A nanobody against a helix and neighbouring strand of an ABM domain-containing protein

The surface covered by the nanobody comprised a helical stretch, a short loop and a neighbouring strand of an ABM domain-containing protein from Alphaproteobacteria. All structures were computed, and the effect of each mutation was inferred from the predicted interface rather than measured.

Target sequence: MIGRMWTTRVDEARAAEYEAFAREISLPMFRQQPGFLGVAMMRRGEDCVVLTLWQDAGSVADLAGSDSYTRTVSAILAAGFLQGEQTLERYDVHLLADLPT

Starting nanobody sequence: EVQLVESGGGLVQPGGSLRLSCTTSTSLSSFFSMGWYRQAPGKQRELVASITNKRLTLYADSMKGRFTISRDNARNTVFLEMNNLTTEDTAVYYCNAHLLLGGTRIKKYWGQGTQVTVSS

Computed backbone of the complex, before any changes:
């Protein structure tokens, strides 16, 4: 199981647009990907984290190679509400427990 | 440091055409995406078009069918073909690029802008 952590800052005055994009565009895109297990989308002021969970490294590679992911990233970058650099970190998940259903 | 240099702006009559060029100091394969934004006097900067390193394109709805974005990796250049121009297309056009660093970071760069004036 792979944890994939995407981070950015957002223009707080436009945070509602960011959250709408996440709900209406990013989430449906992730749900269509083979091996997608779940997502947590989090904010603290202007700081944003999207943690996605994947069955294996192959599923993450398939996401990165997909046209739907590329179009989603292109669209969020073009929207203009992201600030600073975007970063992507990958983790081996050694424990996942006690999530609500 | 990444440098983006726009060219091809100028004065054109309504119904005319222009081709904008954006040349980079770095191989185009290093960018996730490149594109064009514009800003008319008293207006906010708006997306015109973008193209990814997989040649997937995104156009603002108002530019669809009149404008075409393309890339030439050998020349490190992204083009915007603008056809059937109107006075409402008068703006400063900015090249934009998103550099992909080490596969894990995206950094945004802007060119200086090139003026497009559509006037009879």
């Amino acid at each position: 199981m792979i944890g994939r952590m995407w981070t950015t800052r957002v223009d707080e005055a436009r945070a509602a647009e960011y959250e709408a994009f996440a709900r209406e565009i990013s989430l449906p895109m992730f749900r269509q990907q083979p091996g997608f297990l779940g997502v947590a989308m989090m904010r603290r002021g202007e700081d944003c984290v999207v943690l996605t969970l994947w069955q294996d490294a192959g599923s993450v590679a398939d996401l990165a190679g997909s046209d739907s992911y590329t179009r989603t990233v292109s669209a969020i970058l073009a929207a203009g509400f992201l600030q600073g650099e975007q970063t992507l970190e990958r983790y081996d998940v050694h424990l996942l427990a006690d999530l609500p259903t | 440091e990444v440098q983006l240099v726009e060219s091809g702006g100028g004065l054109v009559q309504p119904g005319g055409s222009l081709r904008l060029s954006c040349t980079t100091s770095t191989s185009l394969s290093s960018f996730f995406s490149m594109g064009w934004y514009r800003q008319a006097p008293g207006k906010q900067r708006e997306l015109v078009a973008s193209i990814t390193n997989k040649r997937l394109t995104l156009y603002a709805d108002s530019m669809k069918g009149r404008f075409t974005i393309s890339r030439d990796n050998a020349r490190n250049t992204v083009f915007l073909e603008m056809n059937n121009l109107t006075t409402e297309d008068t703006a400063v056009y900015y090249c934009n690029a998103h550099l992909l660093l080490g596969g894990t970071r995206i950094k945004k760069y802007w060119g200086q802008g090139t003026q497009v004036t559509v006037s009879s």

Residues were numbered sequentially along each chain, without an antibody numbering scheme. The target's helical face, from Gly65 to Ala78, met binder residues Phe32 of CDR1, Thr52, Lys54, Leu56 and Leu58 of CDR2, His98 of CDR3, and Tyr37 and Leu47 of the framework. CDR3 residues Thr104 to Lys107 ran alongside target residues Glu85 to Leu88. All mutations were in the binder, and each mutant was built on, and compared with, the best design so far.

The first mutant combined Leu56Val and Arg105Ile. Leu56 had packed against target Asp67, Thr70 and Arg71, while Arg105 had formed a salt bridge with target Glu85 and rested on Thr87. Incorporating both mutations was predicted to reduce affinity sharply, and the starting design was retained. No reliable binding arrangement emerged. Valine may have been too short to span the helix contacts, and isoleucine could not pair with the glutamate.

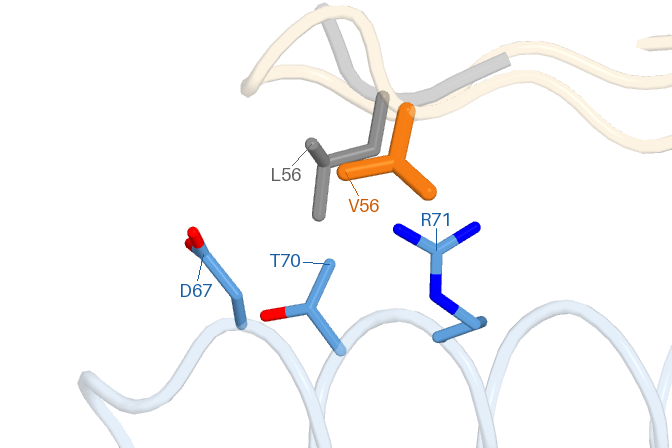
Leu56Val near target Asp67, Thr70 and Arg71, with the old side chain in gray, the new one in orange and target residues in blue. Dashes in these pictures mark polar contacts in a single prediction; a bond that most other predictions lack is treated as absent in the text.

Lys54Asp, His98Trp, Thr104Ser and Arg105Ser came next. Lys54 had hydrogen-bonded to target Thr70 and the Gly65 backbone, His98 had contacted target Leu77, Thr104 had shared a backbone hydrogen bond with target Leu88, and Arg105 had paired with target Glu85. Predicted binding went down steeply, and the nanobody could not be placed with confidence. Both losing positive charge and bringing an aspartate near target Asp67 were plausible causes.

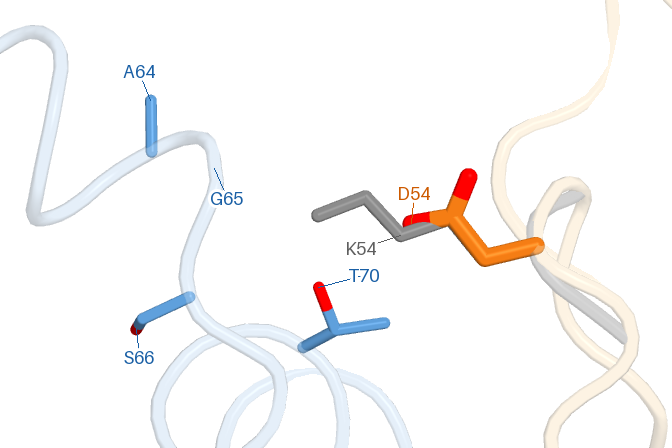
Lys54Asp, overlaid on the earlier pose, near target Gly65 and Thr70.

Lys54Leu and Leu56Asn altered CDR2 alone, replacing the lysine bonded to target Gly65 and Thr70 and the leucine lying across target Asp67, Thr70 and Arg71. With these mutations, the binder was expected to bind much less tightly. The new contacts were undetermined, but the chemistry had been reversed: a hydrogen-bond donor became a hydrocarbon, and a nonpolar packing residue became polar.

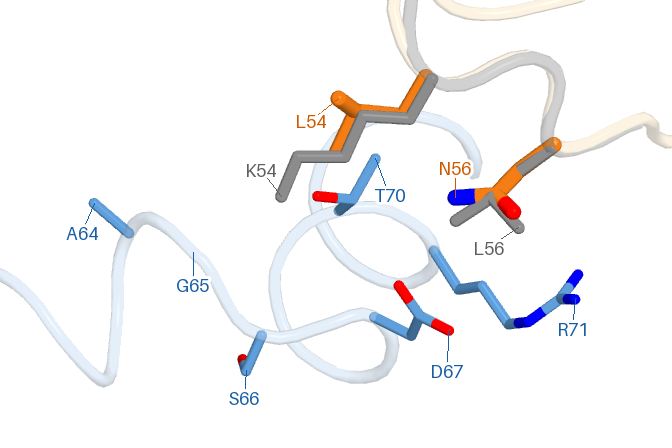
Lys54Leu and Leu56Asn, overlaid on the earlier pose, near target Gly65, Asp67, Thr70 and Arg71.

Phe32Gly was paired with Leu58Lys. The Phe32 ring had covered target Thr70, Val73, Ser74 and Leu77, and Leu58 had sat against target Ala75. Incorporating the pair greatly reduced the computed affinity and left the complex poorly defined. Glycine probably uncovered a broad patch of helix, while a charged lysine would have found little to gain beside alanine.

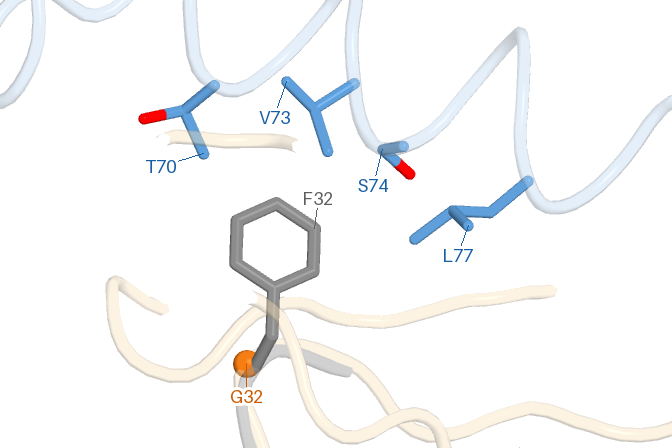
Phe32Gly, overlaid on the earlier pose, near target Thr70, Val73, Ser74 and Leu77.

In CDR3, Thr104Trp and Arg105Val replaced the backbone partner of target Leu88 and the arginine that had engaged target Glu85 and Thr87. Modelled binding went down markedly. Trp104 kept the backbone hydrogen bond and now leaned on target Thr87, whereas Val105 touched Glu85 without a salt bridge. The added aromatic packing apparently did not make up for the lost charge pair, although the tryptophan could have carried its own cost.

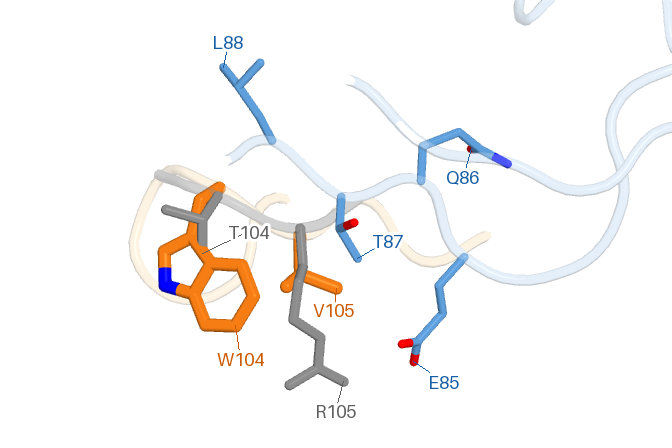
Thr104Trp and Arg105Val beside target Glu85, Gln86, Thr87 and Leu88.

Asn53Tyr and His98Tyr placed tyrosines in CDR2 and CDR3. Asn53 had made no consistent target contact, and His98 had packed against target Leu77. With both tyrosines, the binder was expected to bind more tightly, and this mutant became the best design so far. Tyr98 kept the packing and added a hydrogen bond to the Leu77 backbone, while Tyr53 grazed target Ala64 and Thr70. Binder Lys54 lost its hydrogen bond to Thr70. The longer reach of the Tyr98 hydroxyl offered one explanation, but neither mutation was tested alone.

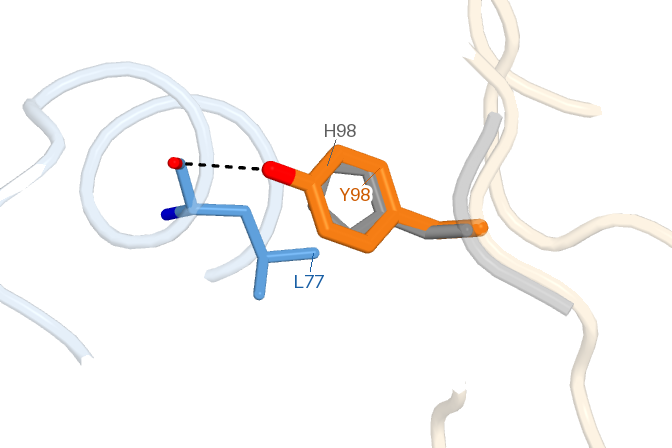
His98Tyr beside target Leu77.

Leu58Tyr and Ile106Thr followed. Leu58 by then only skimmed target Ser74, Ala75 and Ala78, while Ile106 packed against target Leu77 and shared a backbone hydrogen bond with Gln86. Incorporating these mutations was predicted to weaken affinity severely, and no dependable complex was obtained. The smaller, polar threonine probably made a poor partner for Leu77, and tyrosine may have crowded the helix.

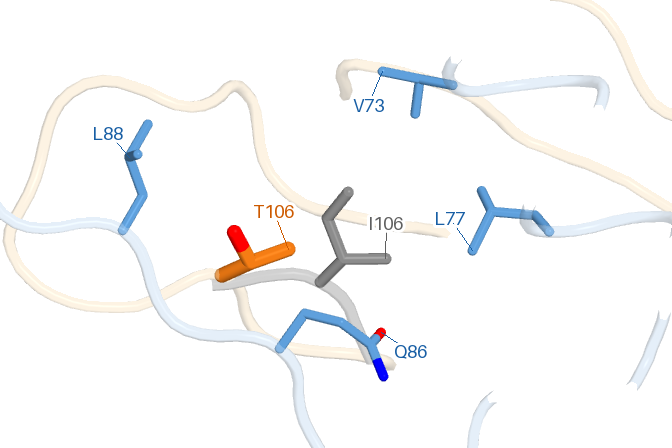
Ile106Thr near target Val73, Leu77, Gln86 and Leu88.

Another mutant carried Thr52Trp, Leu56Phe, Leu58Ile and Arg105Tyr. Thr52 and Leu56 had both contacted target Thr70, Leu58 had lightly met the helix, and Arg105 had paired with target Glu85. Computed binding dropped substantially, with the nanobody's position left uncertain. Two large rings may have overfilled the space between CDR2 and the helix, and tyrosine lacked the charge for the salt bridge.

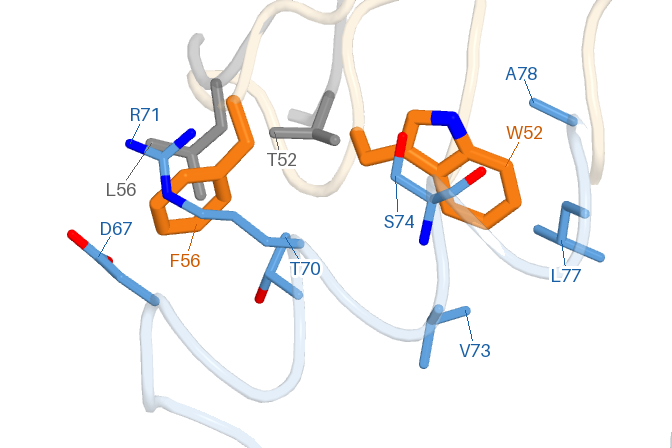
Thr52Trp and Leu56Phe, overlaid on the earlier pose, near target Asp67, Thr70, Arg71 and Ser74.

Tyr53Ser and Thr104Glu changed the ring that had brushed target Ala64 and Thr70 and the residue bonded to the backbone of target Leu88. With this pair, the binder was expected to bind far less tightly. No trustworthy structure resulted, and the earlier contacts did not readily explain so large a loss. Repulsion between Glu104 and nearby target Glu89 was one possibility.

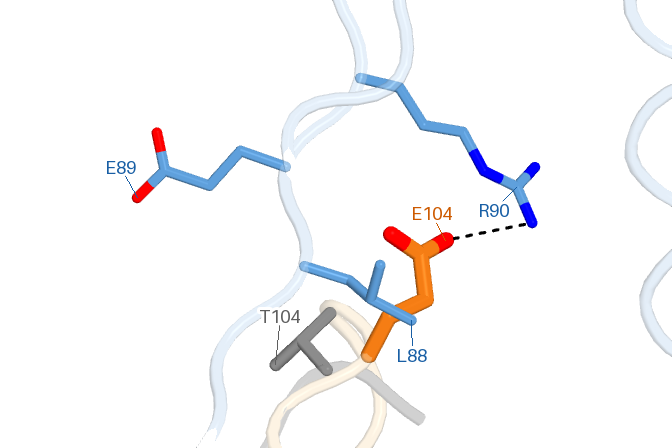
Thr104Glu near target Leu88, Glu89 and Arg90.

Leu56Pro, Leu58His, Thr104Ile and Arg105Gln were introduced together. The leucines had faced the target helix around Arg71 and Ala75, while Thr104 and Arg105 had engaged target Leu88, Glu85 and Thr87. Incorporating all four cut the predicted affinity heavily, and contacts could not be assigned. Proline may have distorted CDR2, and glutamine, though long and polar, offered Glu85 no opposite charge.

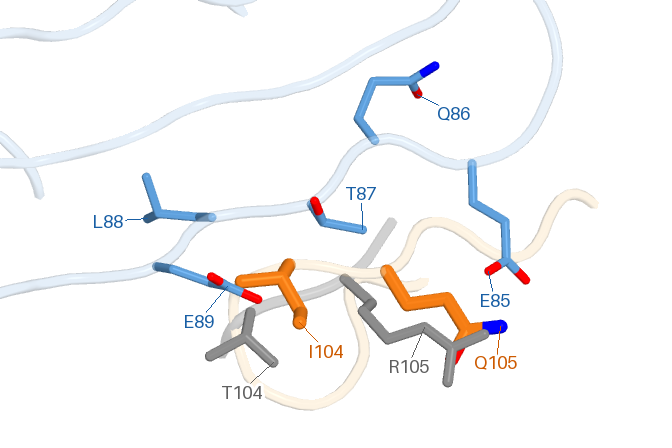
Thr104Ile and Arg105Gln, overlaid on the earlier pose, near target Glu85, Thr87 and Leu88.

Leu101Ile and Ile106Leu exchanged isomers within CDR3. Leu101 had no persistent target contact, whereas Ile106 had met the side chain of target Leu77 and the backbone of Gln86. Predicted binding went up, and both mutations were carried into the best design so far. Ile101 still lacked a regular partner and Leu106 kept the same ones, so the contacts did not explain the gain. Leucine, which branches farther from the backbone, may have fitted Leu77 more comfortably.

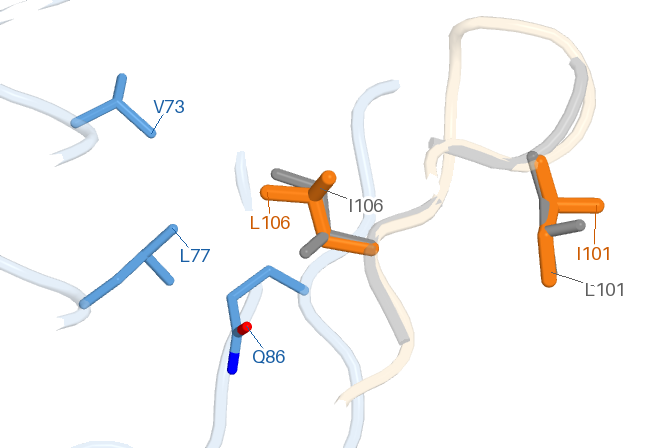
Ile106Leu and Leu101Ile, with target Val73, Leu77 and Gln86.

Tyr53Phe was combined with Leu56Ser. Tyr53 had made glancing contact with target Ala64 and Thr70, and Leu56 had spanned target Asp67, Thr70 and Arg71. With these changes, the binder was expected to bind much more weakly. Phe53 just reached Thr70, and Ser56 retained only a faint contact with Arg71. Lost packing at position 56 was the likelier cause, although removal of the tyrosine hydroxyl could have contributed.

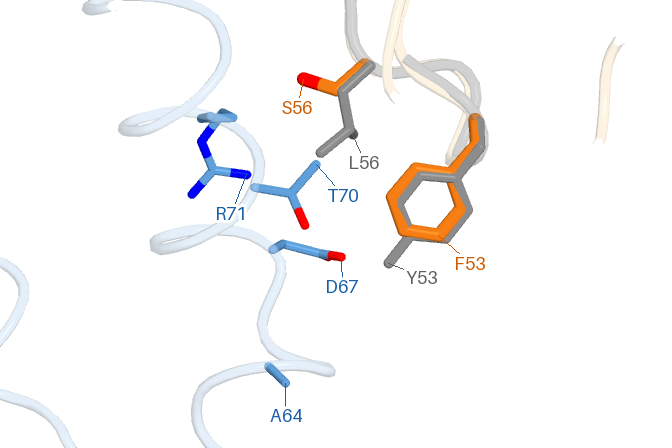
Leu56Ser and Tyr53Phe near target Ala64, Asp67, Thr70 and Arg71.

Lys54Thr and Leu56Glu affected the same region. At this stage Lys54 formed a salt bridge with target Asp67, hydrogen-bonded to the Gly65 backbone and rested on Thr70, with Leu56 also lying against Asp67. Incorporating the two mutations strongly reduced the modelled affinity and gave no well-defined complex. Removing the aspartate's positive partner while placing another acid beside it probably turned attraction into repulsion.

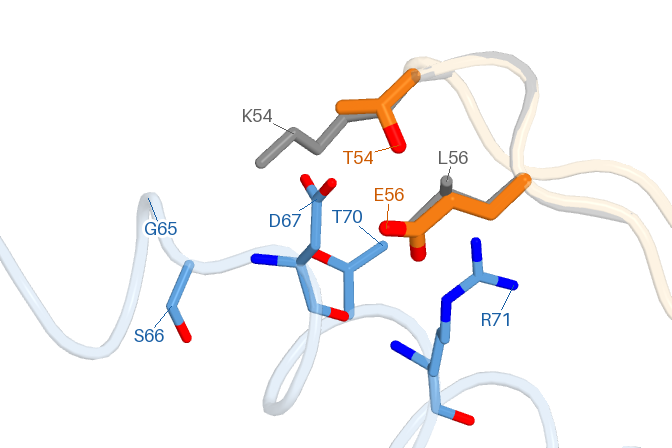
Leu56Glu and Lys54Thr, overlaid on the earlier pose, near target Gly65, Asp67, Thr70 and Arg71.

Phe32His, Tyr53Trp, Thr57Asn and Lys108Val involved all three CDRs. Phe32 had covered the target helix around Val73, Tyr53 had grazed target Ala64 and Thr70, Lys108 had brushed target Leu82, and Thr57 had no regular partner. Predicted binding fell steeply, and the binding mode was unresolved. The smaller, more polar histidine may have suited target Val73 and Leu77 poorly, but the other mutations could not be excluded.

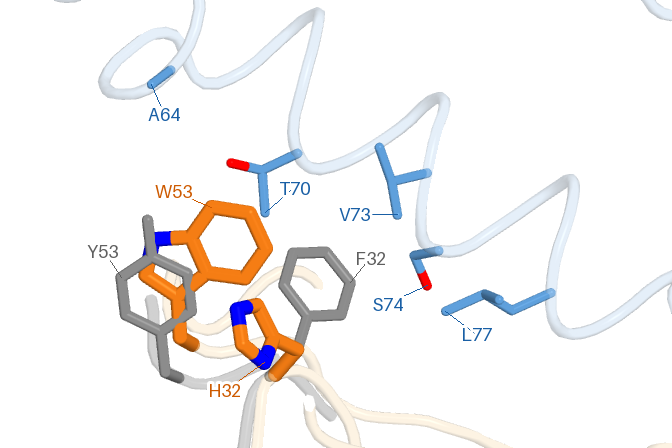
Phe32His and Tyr53Trp, overlaid on the earlier pose, near target Ala64, Thr70, Val73 and Leu77.

Tyr98Met and Arg105Leu replaced a ring that still packed against target Leu77, by then without its hydrogen bond, and the arginine contacting target Glu85 and Thr87. With both mutations, the binder was expected to bind far less tightly. Its placement was too uncertain to interpret. Like every earlier replacement of Arg105, leucine removed the positive charge, which suggested a shared cause, though the lost ring may also have mattered.

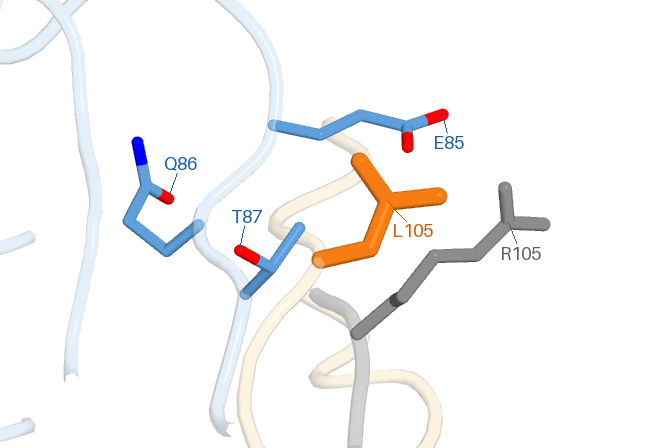
Arg105Leu, overlaid on the earlier pose, near target Glu85, Gln86 and Thr87.

Phe32Tyr, Ser33Thr and Met34Val in CDR1 were joined by Thr52Asn. Phe32 had covered target Thr70, Val73, Ser74 and Leu77, Ser33 had only skimmed Leu77, Met34 had no consistent contact, and Thr52 had rested on Thr70. Incorporating this set was predicted to boost affinity, making it the best design so far. Tyr32 packed against Val73 alone, Thr33 against Ser74, and Asn52 hydrogen-bonded to Ser74. Elsewhere in the binder, Tyr53 settled onto Thr70 as Leu56 left it, and Ser50 lost a hydrogen bond to Ser74. An added methyl and an amide may have fitted the small, polar target serine better, but no single mutation could be credited.

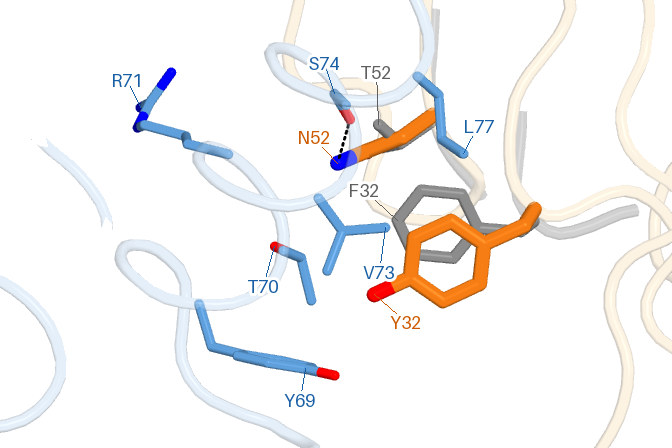
Phe32Tyr and Thr52Asn near target Thr70, Val73, Ser74 and Leu77.

Thr104Glu was then paired with the reversion Leu106Ile. Thr104 and Leu106 had formed backbone hydrogen bonds with target Leu88 and Gln86, respectively, and Leu106 had also contacted target Leu77. Computed binding went down, and neither mutation was kept. Those contacts all persisted, and binder Tyr98 even regained its hydrogen bond to the Leu77 backbone, leaving the decline unexplained. It was consistent with a preference for leucine at 106, a penalty for glutamate at 104, or both.

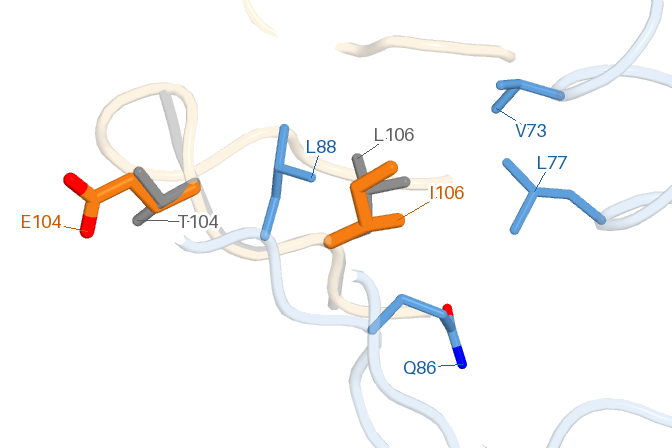
Leu106Ile and Thr104Glu near target Val73, Leu77, Gln86 and Leu88.

Leu58Ile and Tyr98Pro changed residues that had packed against target Ala75 and Leu77, respectively. With these mutations, the binder was expected to bind much less tightly, and no credible arrangement of the two proteins emerged. Proline removed the aromatic ring and may have strained the base of CDR3, while isoleucine's different branching may have disturbed the fit at Ala75.

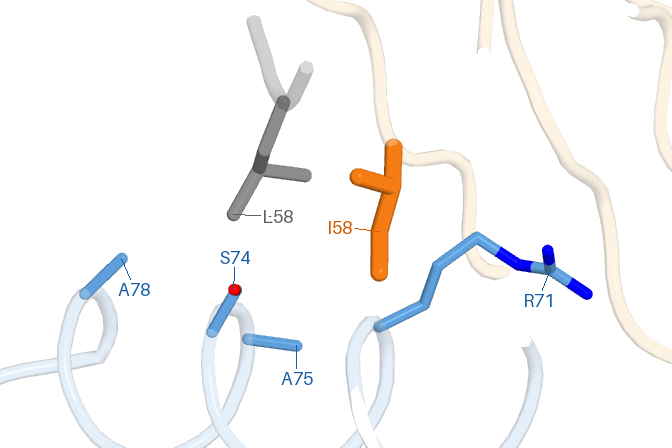
Leu58Ile near target Arg71, Ser74, Ala75 and Ala78.

The best design overall carried Phe32Tyr, Ser33Thr, Met34Val, Thr52Asn, Asn53Tyr, His98Tyr, Leu101Ile and Ile106Leu. It had a confidently modelled interface and was predicted to bind far more tightly than the starting nanobody.

Final sequence: EVQLVESGGGLVQPGGSLRLSCTTSTSLSSFYTVGWYRQAPGKQRELVASINYKRLTLYADSMKGRFTISRDNARNTVFLEMNNLTTEDTAVYYCNAYLLIGGTRLKKYWGQGTQVTVSS

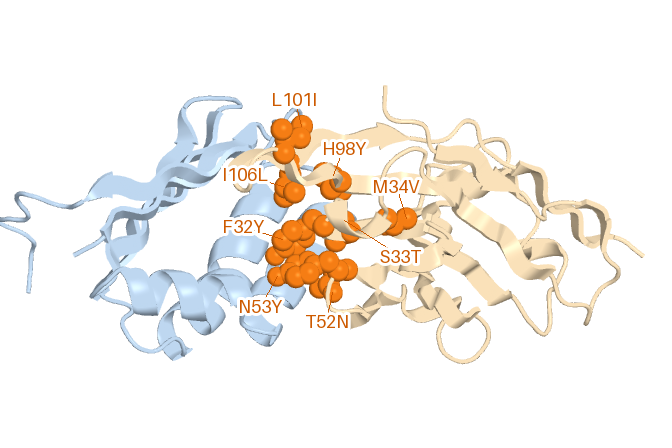
The final complex, with the target in pale blue, the binder in pale orange and side chains that differ from the start as orange spheres.

Along the target helix, the predictions favored a binder that matched each patch in turn. A positive residue at binder position 54 paired with target Asp67 and reached the Gly65 backbone, and leucine at 56 lay across Asp67 and Arg71. Tyrosines at binder positions 53, 32 and 98 covered target Thr70, Val73 and Leu77, respectively, while the compact, polar Thr33 and Asn52 met target Ser74. Binder Leu58 contacted target Ala75, and framework Tyr37 and Leu47 held target Ala78. Along the strand, the favored design made backbone hydrogen bonds through Thr104 and Leu106, with that leucine also packing against target Leu77, Arg105 forming a salt bridge with target Glu85, and Lys107 resting against the same glutamate.

The predictions disfavored mutants that removed the positive charge at binder position 54 or 105, replaced leucine at 56 or 58, or introduced an acid at 54, 56 or 104. The same held for those with glycine or histidine at 32, threonine at 106, or proline at 56 or 98. Because mutations always came in groups, these preferences remained inferences about individual positions. The predicted gains came from combinations that preserved the charged and backbone contacts while adjusting side-chain shape and hydrogen bonding around them.